# Tuning a nanobody against a DUF2007 protein

The target was a DUF2007 domain-containing protein from Alphaproteobacteria, and the binder was a nanobody, numbered here sequentially along its chain.

Target sequence: MREILRTNDAVLISYAASLLEDAGIHHAVFDANMSVVEGSLGILPRRLMVEDEKATRAERLLAEAGIGQ

Starting nanobody: QVQLQESGGGLVQPGGSLRLSCAASGRIGSKYLSSWFRQAPGKEREFVATANSKIDHTFYADSVQGRFTVSRDNAKNTVYLQMNSLKPEDTAVYYCAIGELTSIYSTEYYWGQGTQVTVSS

Predicted structure:
Amino acid sequence: MREILRTNDAVLISYAASLLEDAGIHHAVFDANMSVVEGSLGILPRRLMVEDEKATRAERLLAEAGIGQ
Amino acid sequence: QVQLQESGGGLVQPGGSLRLSCAASGRIGSKYLSSWFRQAPGKEREFVATANSKIDHTFYADSVQGRFTVSRDNAKNTVYLQMNSLKPEDTAVYYCAIGELTSIYSTEYYWGQGTQVTVSS
Repeated sequence: MREILRTNDAVLISYAASLLEDAGIHHAVFDANMSVVEGSLGILPRRLMVEDEKATRAERLLAEAGIGQ
Repeated sequence: QVQLQESGGGLVQPGGSLRLSCAASGRIGSKYLSSWFRQAPGKEREFVATANSKIDHTFYADSVQGRFTVSRDNAKNTVYLQMNSLKPEDTAVYYCAIGELTSIYSTEYYWGQGTQVTVSS
């Protein structure tokens, strides 16, 4: 899987995921590695991940929406 | 730099409808999300709906999908939330927010002051 978006904005992550969902692109949202830091103040970024084969199409969809450029 | 003002809130019976407006003034970039949030007494603020400035794509929280519609009037720099089939659990202060998409790592947010929606029999 390949990272196509990283942000601490939960709305932006959910919105971008909805774009991929509507396009039929399988995706996952990962938090940053939290196992190393206890007591984080909720500043850790989220990562939107797609299959490597879909990454170029996914990035194009986000770019058309004004995301990731 | 951006100022947002919500309007259209009020008291309505279950099953009724309301339309909220959010007028934006000041300077806004060309890439942004127009979002609605709500906060009921004693609860955390929750996401409701989002529209995009560049494309015709909208996204809704599951709790409002099919009942609420977000739309934009670019000429008036205004975003709307049409709320149909209202339920008592929709009672909240509704906030408009604009998130400018300035980079892939950050979003600048501007918030309105809120408008009260009360759904009760």

All structures and binding outcomes below were computed, and none was measured.

The starting design lay along a target helix. Binder Leu33, Thr50, Asn52, His57 and Phe59 surrounded target Tyr15, while framework residues Phe37 and Phe47 covered target Val11. Binder Lys31, Lys54 and Ile55 reached the end of another helix, around target Ala65 and Gly66. In CDR3, Leu101 touched target Leu12, Ile104 touched target Gly68, and Thr107 and Tyr109 hydrogen-bonded to target Asp9.

Each variant was built on the running best and compared with it.

## G99R

Binder Gly99, in CDR3, had no lasting contact with the target. Variant G99R was predicted to be affinity-enhancing and became the running best.

Arg99 formed a salt bridge with target Asp9, and supplying that acidic side chain with a positive partner probably explained the gain. Binder Thr107 lost its hydrogen bond to Asp9, and binder Leu101 moved from target Leu12 to Gly66 and Ile67.

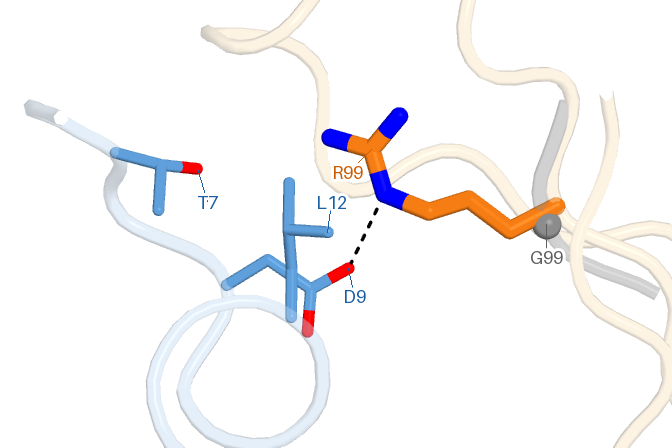
G99R near target Thr7, Asp9 and Leu12, with the old side chain gray, the new one orange and target residues blue. Each close-up shows one of several predicted models, with close polar atoms joined by dashes; the discussion ignores those that don't recur across predictions.

## L101W

Leu101, in the binder's CDR3, rested against target Gly66 and Ile67. In the L101W variant, the modelled bond with the target was far weaker than in the running best.

Tryptophan kept both contacts, reached target Leu12 and hydrogen-bonded to the Gly66 backbone. However, binder Ile104 lost its hold on target Leu5 and Thr7, so the large ring may have fitted only by displacing the rest of the loop.

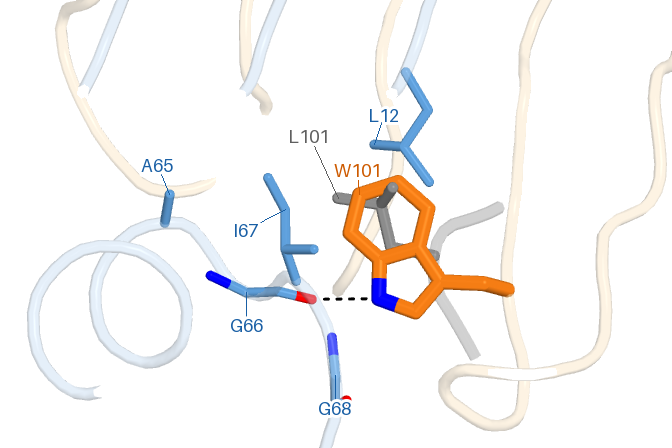
L101W beside target Leu12, Gly66 and Ile67.

## I104T

Binder Ile104, also in CDR3, touched Leu5 on a target strand and made a backbone hydrogen bond to Thr7. Where I104T was made, predicted affinity was roughly preserved, and the running best stayed.

Threonine retained both interactions and added target Leu12. Like isoleucine, it branches close to the backbone, which may have let it fill the same role.

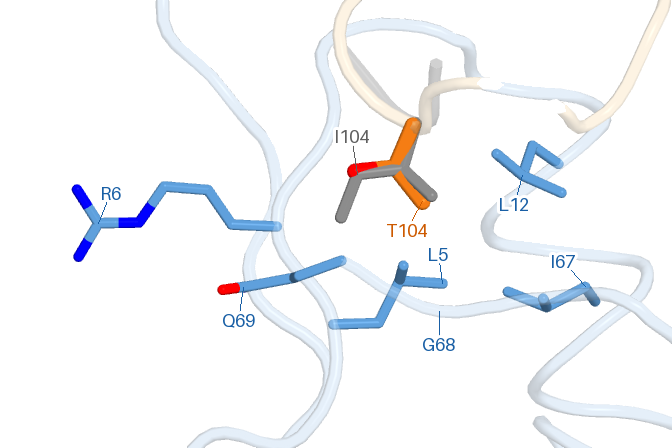
I104T near target Leu5, Leu12 and Ile67.

## K54L+S106R+Y109V

In the binder, CDR2's Lys54 grazed target Ala63 through Gly66, CDR3's Ser106 brushed target Thr7 and Asp9, and Tyr109 lay against Asp9 and hydrogen-bonded to it. The predicted affinity conferred by K54L+S106R+Y109V trailed that of the running best.

Leu54 stayed peripheral, Arg106 found no partner, and Val109 touched Asp9 without the hydrogen bond. The pose shifted, bringing binder Leu33 and Ser35 onto target Val11 and taking Phe47 off it. The missing bond was a plausible cause, though the mutations could not be separated.

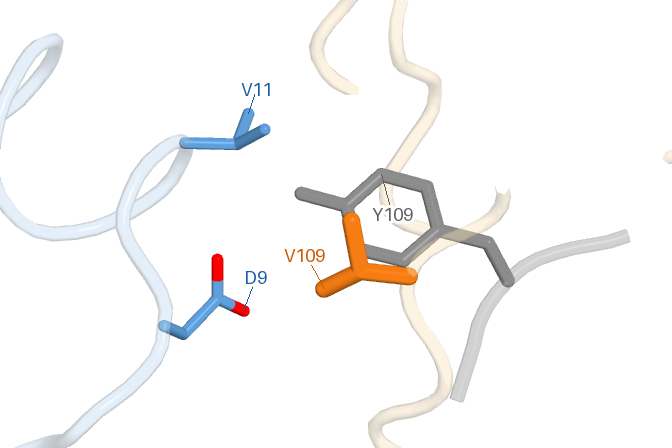
Y109V beside target Asp9 and Val11.

## L33P+K54R+L101I

Binder Leu33, in CDR1, leaned on target Tyr15, Lys54 skimmed the surface around target Ala65, and Leu101 met target Gly66 and Ile67. Variant L33P+K54R+L101I was predicted to be strongly affinity-lowering.

It could not be placed reliably on the target, leaving no contacts to interpret. Proline constrains the backbone and removes a hydrogen-bond donor, which made L33P a suspect.

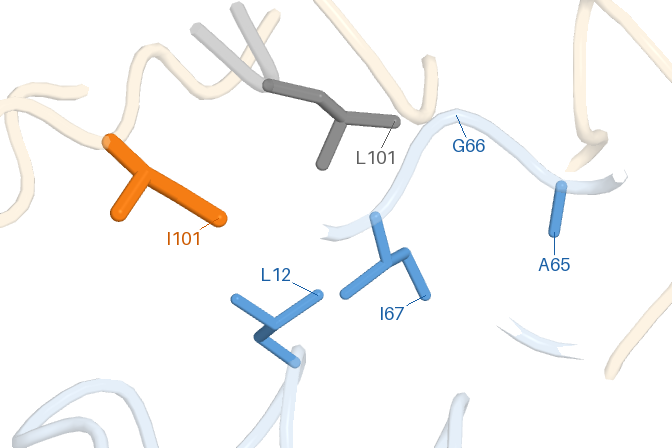
L101I near target Leu12, Gly66 and Ile67, with the variant laid onto the earlier design's pose.

## I55M

Ile55, in the binder's CDR2, sat against target Ala65. In the I55M variant, the bond with the target was computed to be much weaker than in the running best.

Methionine made no persistent contact. Binder Asn52 also lost its hydrogen bond to the Ala65 backbone, and Phe59 left target Tyr15. The compact, branched isoleucine may have braced CDR2 in a way that a flexible chain could not.

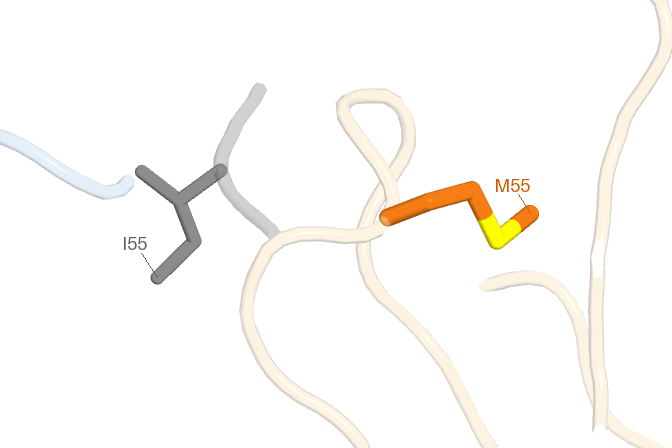
I55M, with the old binder laid onto the new pose and no target residue close enough to be drawn.

## Y109N

Binder Tyr109 offered target Asp9 both surface contact and a hydrogen bond. Where Y109N was made, predicted affinity fell sharply.

Asparagine no longer engaged the target, and binder Phe47 came off target Val11. Although asparagine can donate hydrogen bonds, it was probably too short to reach Asp9.

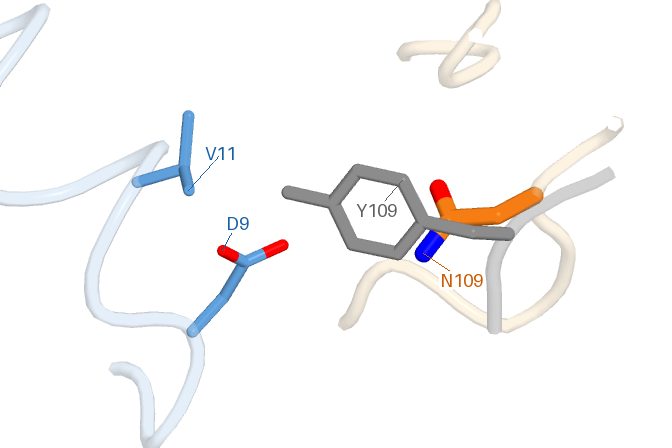
Y109N near target Asp9 and Val11.

## Y105A

Tyr105, in the binder's CDR3, lay against target Arg6. The computed affinity conferred by Y105A about equalled that of the running best, which was retained.

Alanine gave up the Arg6 contact. Binder Ile104 traded target Leu5 and Thr7 for Leu12, while Lys54 settled against target Ala65 and Gly66. The ring seemed to contribute little that small adjustments could not replace.

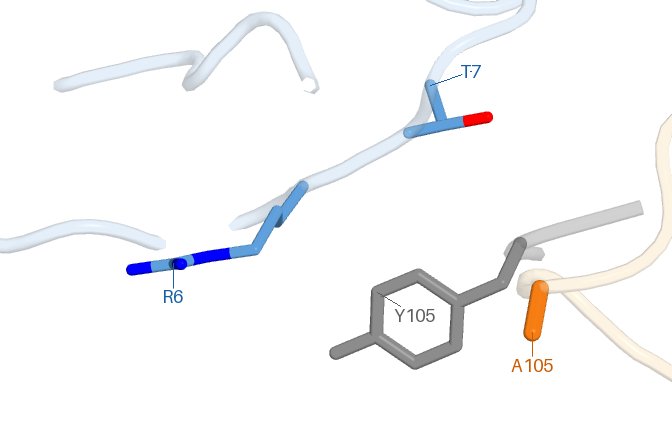
Y105A beside target Arg6 and Thr7.

## L101Y+I104D+Y105E

Binder Leu101 touched target Gly66 and Ile67, Ile104 held target Leu5 and Thr7, and Tyr105 met target Arg6. Variant L101Y+I104D+Y105E came out as strongly affinity-lowering in the prediction.

Tyr101 kept the leucine's partners, but neither Asp104 nor Glu105 engaged the target, even with the positive Arg6 nearby. A charge facing hydrophobic Leu5 could have been costly, as could another bulky ring at 101.

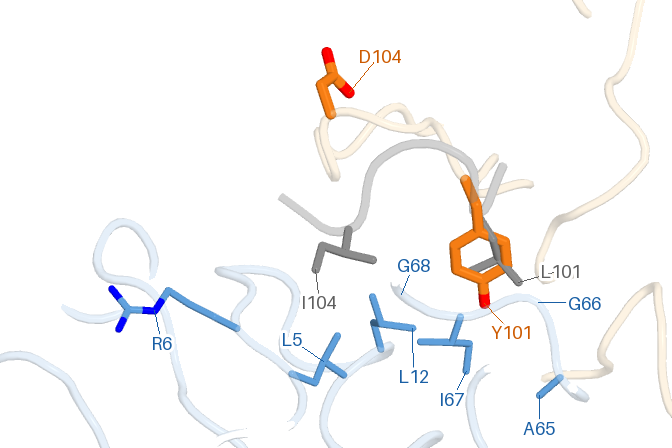
L101Y and I104D near target Leu5, Arg6, Gly66 and Ile67.

## L101I

Binder Leu101, resting on target Gly66 and Ile67, was exchanged for its isomer. In the L101I variant, the predicted bond with the target was about as strong as in the running best, so leucine stayed.

Isoleucine kept both contacts and added a backbone-to-backbone hydrogen bond with target Gly68, to no evident benefit. Matching leucine's size and hydrophobicity was apparently enough.

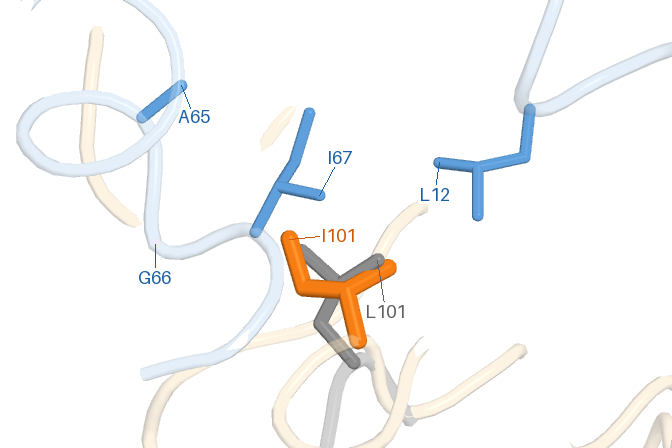
L101I beside target Leu12, Gly66 and Ile67.

## L33R+R99L+L101F

Binder Leu33 contacted target Tyr15, Arg99 paired with target Asp9, and Leu101 lay on target Gly66 and Ile67. Where L33R+R99L+L101F was made, modelled affinity dropped steeply.

No dependable pose emerged. The variant put a charge at a hydrophobic contact, removed the salt bridge's positive partner and enlarged position 101, and any of these could have contributed.

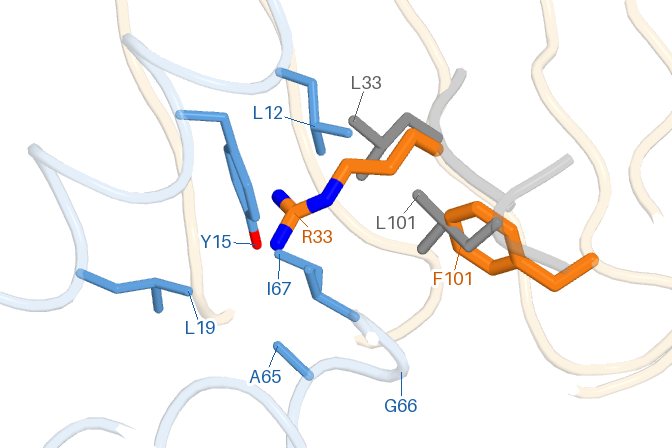
L101F and L33R near target Tyr15, Gly66 and Ile67, with the variant laid onto the earlier design's pose.

## K54R

Binder Lys54 had only glancing contact with target Ala63 through Gly66. The predicted affinity conferred by K54R roughly matched that of the running best, and the mutation was not kept.

Arginine settled on target Ala65, and binder Ile55 picked up target Leu19. This edge position seemed to accept either positive residue. With K54R and L101I each tolerated alone, L33P became the likeliest explanation for the earlier L33P+K54R+L101I result.

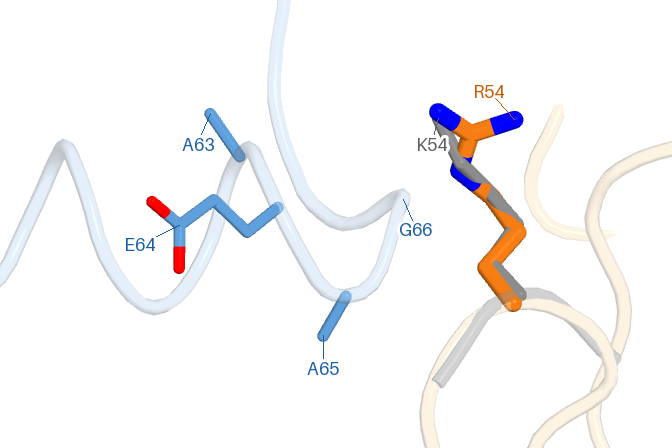
K54R beside target Ala63, Glu64, Ala65 and Gly66.

## Y109G

This mutation removed the side chain of binder Tyr109, which touched and hydrogen-bonded to target Asp9. Variant Y109G was computed to be strongly affinity-lowering.

Glycine made no stable contact, and binder Phe47 again left target Val11. That contact disappeared in every variant lacking Tyr109, suggesting that the tyrosine also helped seat the framework.

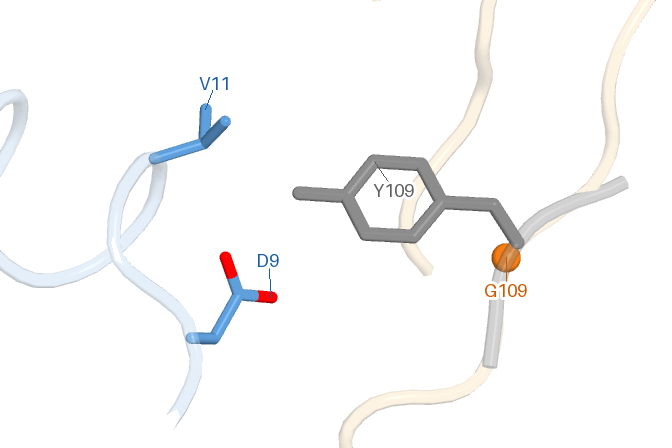
Y109G near target Asp9 and Val11.

## F59L

Phe59, in the binder's CDR2, spanned Ser14, Tyr15 and Ser18 on the target helix. In the F59L variant, the predicted bond with the target was stronger than in the running best, and the mutation was carried forward.

Leucine kept Ser14 and Tyr15 but let go of Ser18. The contacts did not explain the gain, although a smaller side chain may have fitted the helix more comfortably.

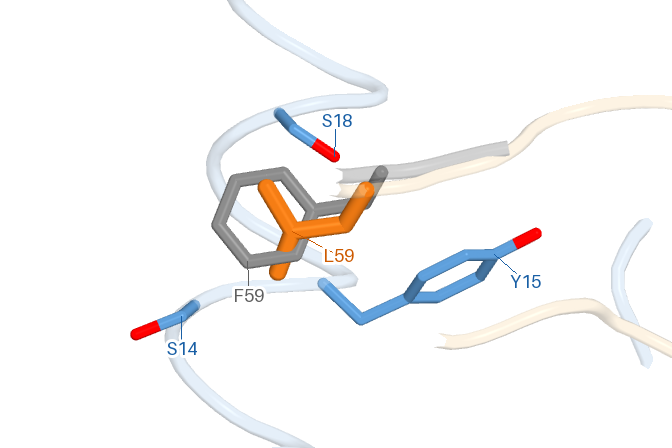
F59L against target Ser14, Tyr15 and Ser18.

## Y105G

In the new running best, binder Tyr105 had no lasting target contact. Where Y105G was made, predicted affinity was essentially preserved, and the running best did not change.

Glycine was likewise out of contact, while binder Ile104 gained target Leu12. As with alanine, the result suggested that this side chain was dispensable.

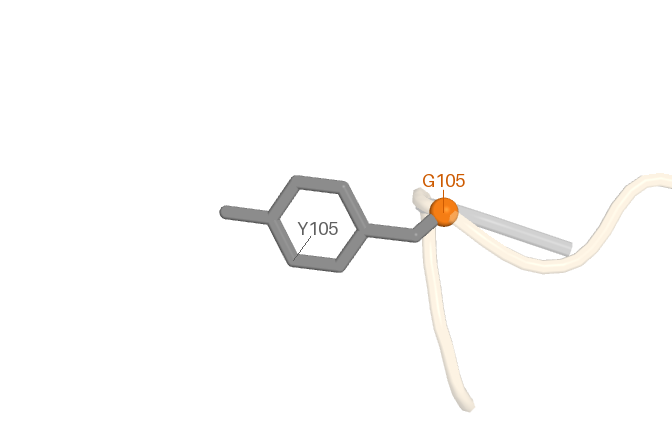
Y105G, with no target residue close enough to be drawn.

## L101K

Binder Leu101 still covered target Gly66 and Ile67. The modelled affinity conferred by L101K fell short of that of the running best.

Lysine hydrogen-bonded to the backbone of target Ala65 and kept Gly66, but lost Ile67. Binder Asn52 also lost its hydrogen bond to target Tyr15. The new polar bond was probably a poor exchange for hydrophobic contact.

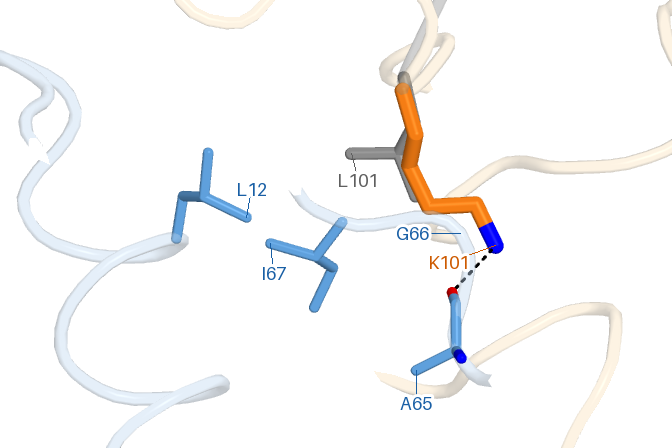
L101K near target Ala65, Gly66 and Ile67.

## K54R+R99K+I104V

At this point binder Lys54 touched target Gly66, Arg99 bridged to target Asp9, and Ile104 met target Leu5 and Ile67. Variant K54R+R99K+I104V was predicted to be affinity-preserving and was not adopted.

Arg54 contacted Ala65, and Lys99 maintained the salt bridge. Val104 touched target Leu5 and Leu12, with a backbone hydrogen bond to Thr7. Each mutation conserved its position's chemistry, which may explain why little changed overall.

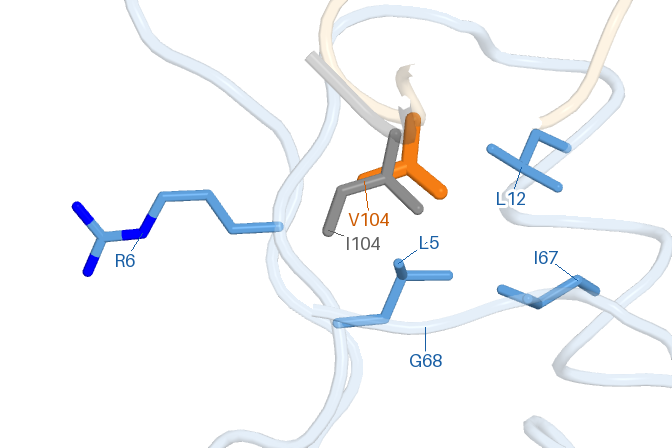
I104V near target Leu5, Leu12 and Ile67.

## K31R+I104V+E108F

Binder Lys31, in CDR1, touched target Gly66 and hydrogen-bonded to the backbone of target Gln69. In CDR3, Ile104 met target Leu5 and Ile67, while Glu108 had no regular partner. In the K31R+I104V+E108F variant, the computed bond with the target was stronger than in the running best, and all three mutations were kept.

Arg31 lay on Gly66 and hydrogen-bonded to its backbone. Val104 contacted target Leu5, Leu12 and Ile67 and made the backbone bond to Thr7, while Phe108 stayed off the target. A snugger CDR3 could have helped, but so could the new CDR1 bond or the removal of a negative charge.

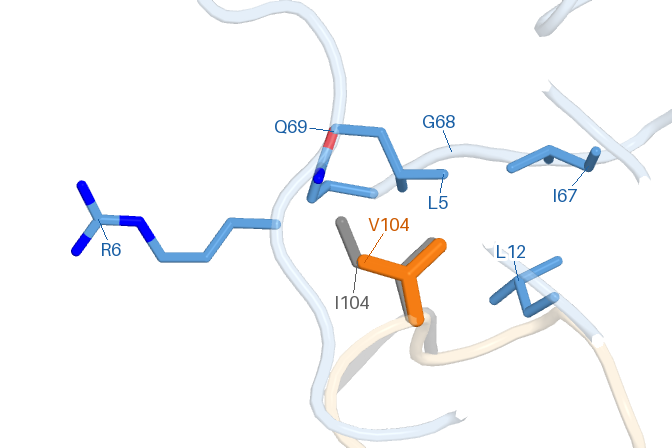
I104V among target Leu5, Leu12, Ile67 and Gly68.

## S35E+R99F+T102I

Binder Ser35, in CDR1, brushed target Val11, Arg99 paired with target Asp9, and Thr102, in CDR3, grazed target Gly68. Where S35E+R99F+T102I was made, predicted affinity plunged.

The variant had no trustworthy pose. Losing the positive partner of Asp9 was a plausible cause, as was placing an acid beside hydrophobic Val11, but neither was tested alone.

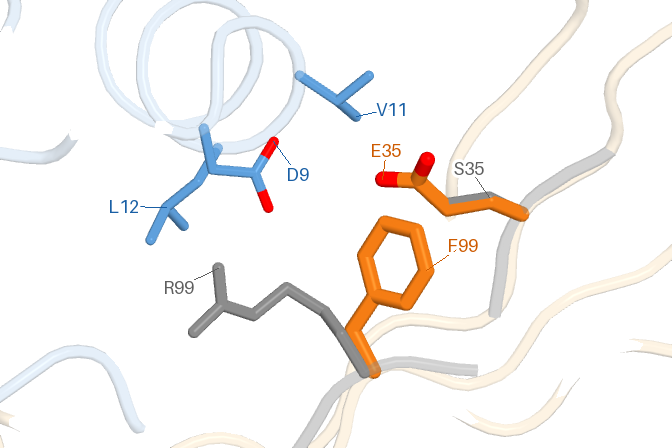
R99F and S35E near target Asp9, Val11 and Leu12, with the variant laid onto the earlier design's pose.

## The final design

The overall best was K31R+F59L+G99R+I104V+E108F. It was predicted to bind far better than the starting nanobody, with a confidently modelled interface.

Final sequence: QVQLQESGGGLVQPGGSLRLSCAASGRIGSRYLSSWFRQAPGKEREFVATANSKIDHTLYADSVQGRFTVSRDNAKNTVYLQMNSLKPEDTAVYYCAIRELTSVYSTFYYWGQGTQVTVSS

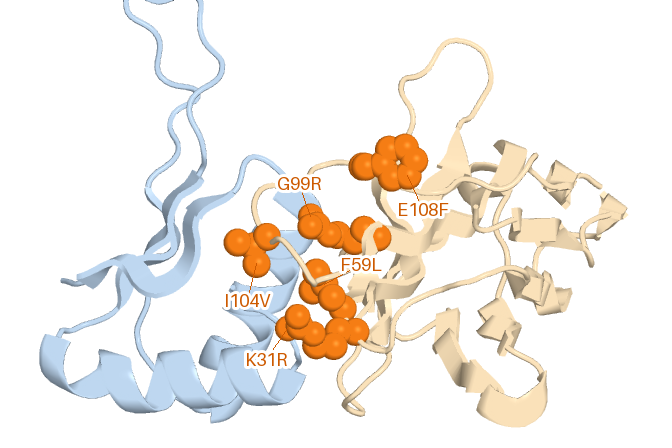
The final complex, with the target pale blue, the binder pale orange and side chains that differ from the start as orange spheres.

## What this target wants

At target Asp9, the predictions favored a positive side chain at binder position 99 together with tyrosine at 109. Arginine at 99 helped on its own, and lysine was tolerated in a combination.

Along the target helix, they favored leucine over phenylalanine at binder position 59. Binder Leu33, Thr50, Asn52 and His57 also surrounded target Tyr15, and Phe37 and Phe47 covered Val11, though none of these was varied alone. Against target Ala65, isoleucine at 55 was strongly preferred to methionine.

The patch formed by target Leu5, Leu12, Gly66 and Ile67 suited moderately sized, uncharged side chains: leucine or isoleucine at binder position 101, and valine, isoleucine or threonine at 104. Binder positions 54 and 105 offered some freedom, while Arg31 and Phe108 were supported only as part of a group.

The predictions argued against shortening binder Tyr109 or putting tryptophan or lysine at 101. Evidence from combined mutations also cautioned against proline or arginine at 33, acids at 35 or 104, and hydrophobic residues at 99. Extra contacts were an unreliable guide, since Trp101 gained partners and fared much worse, while Leu59 gave one up and fared better.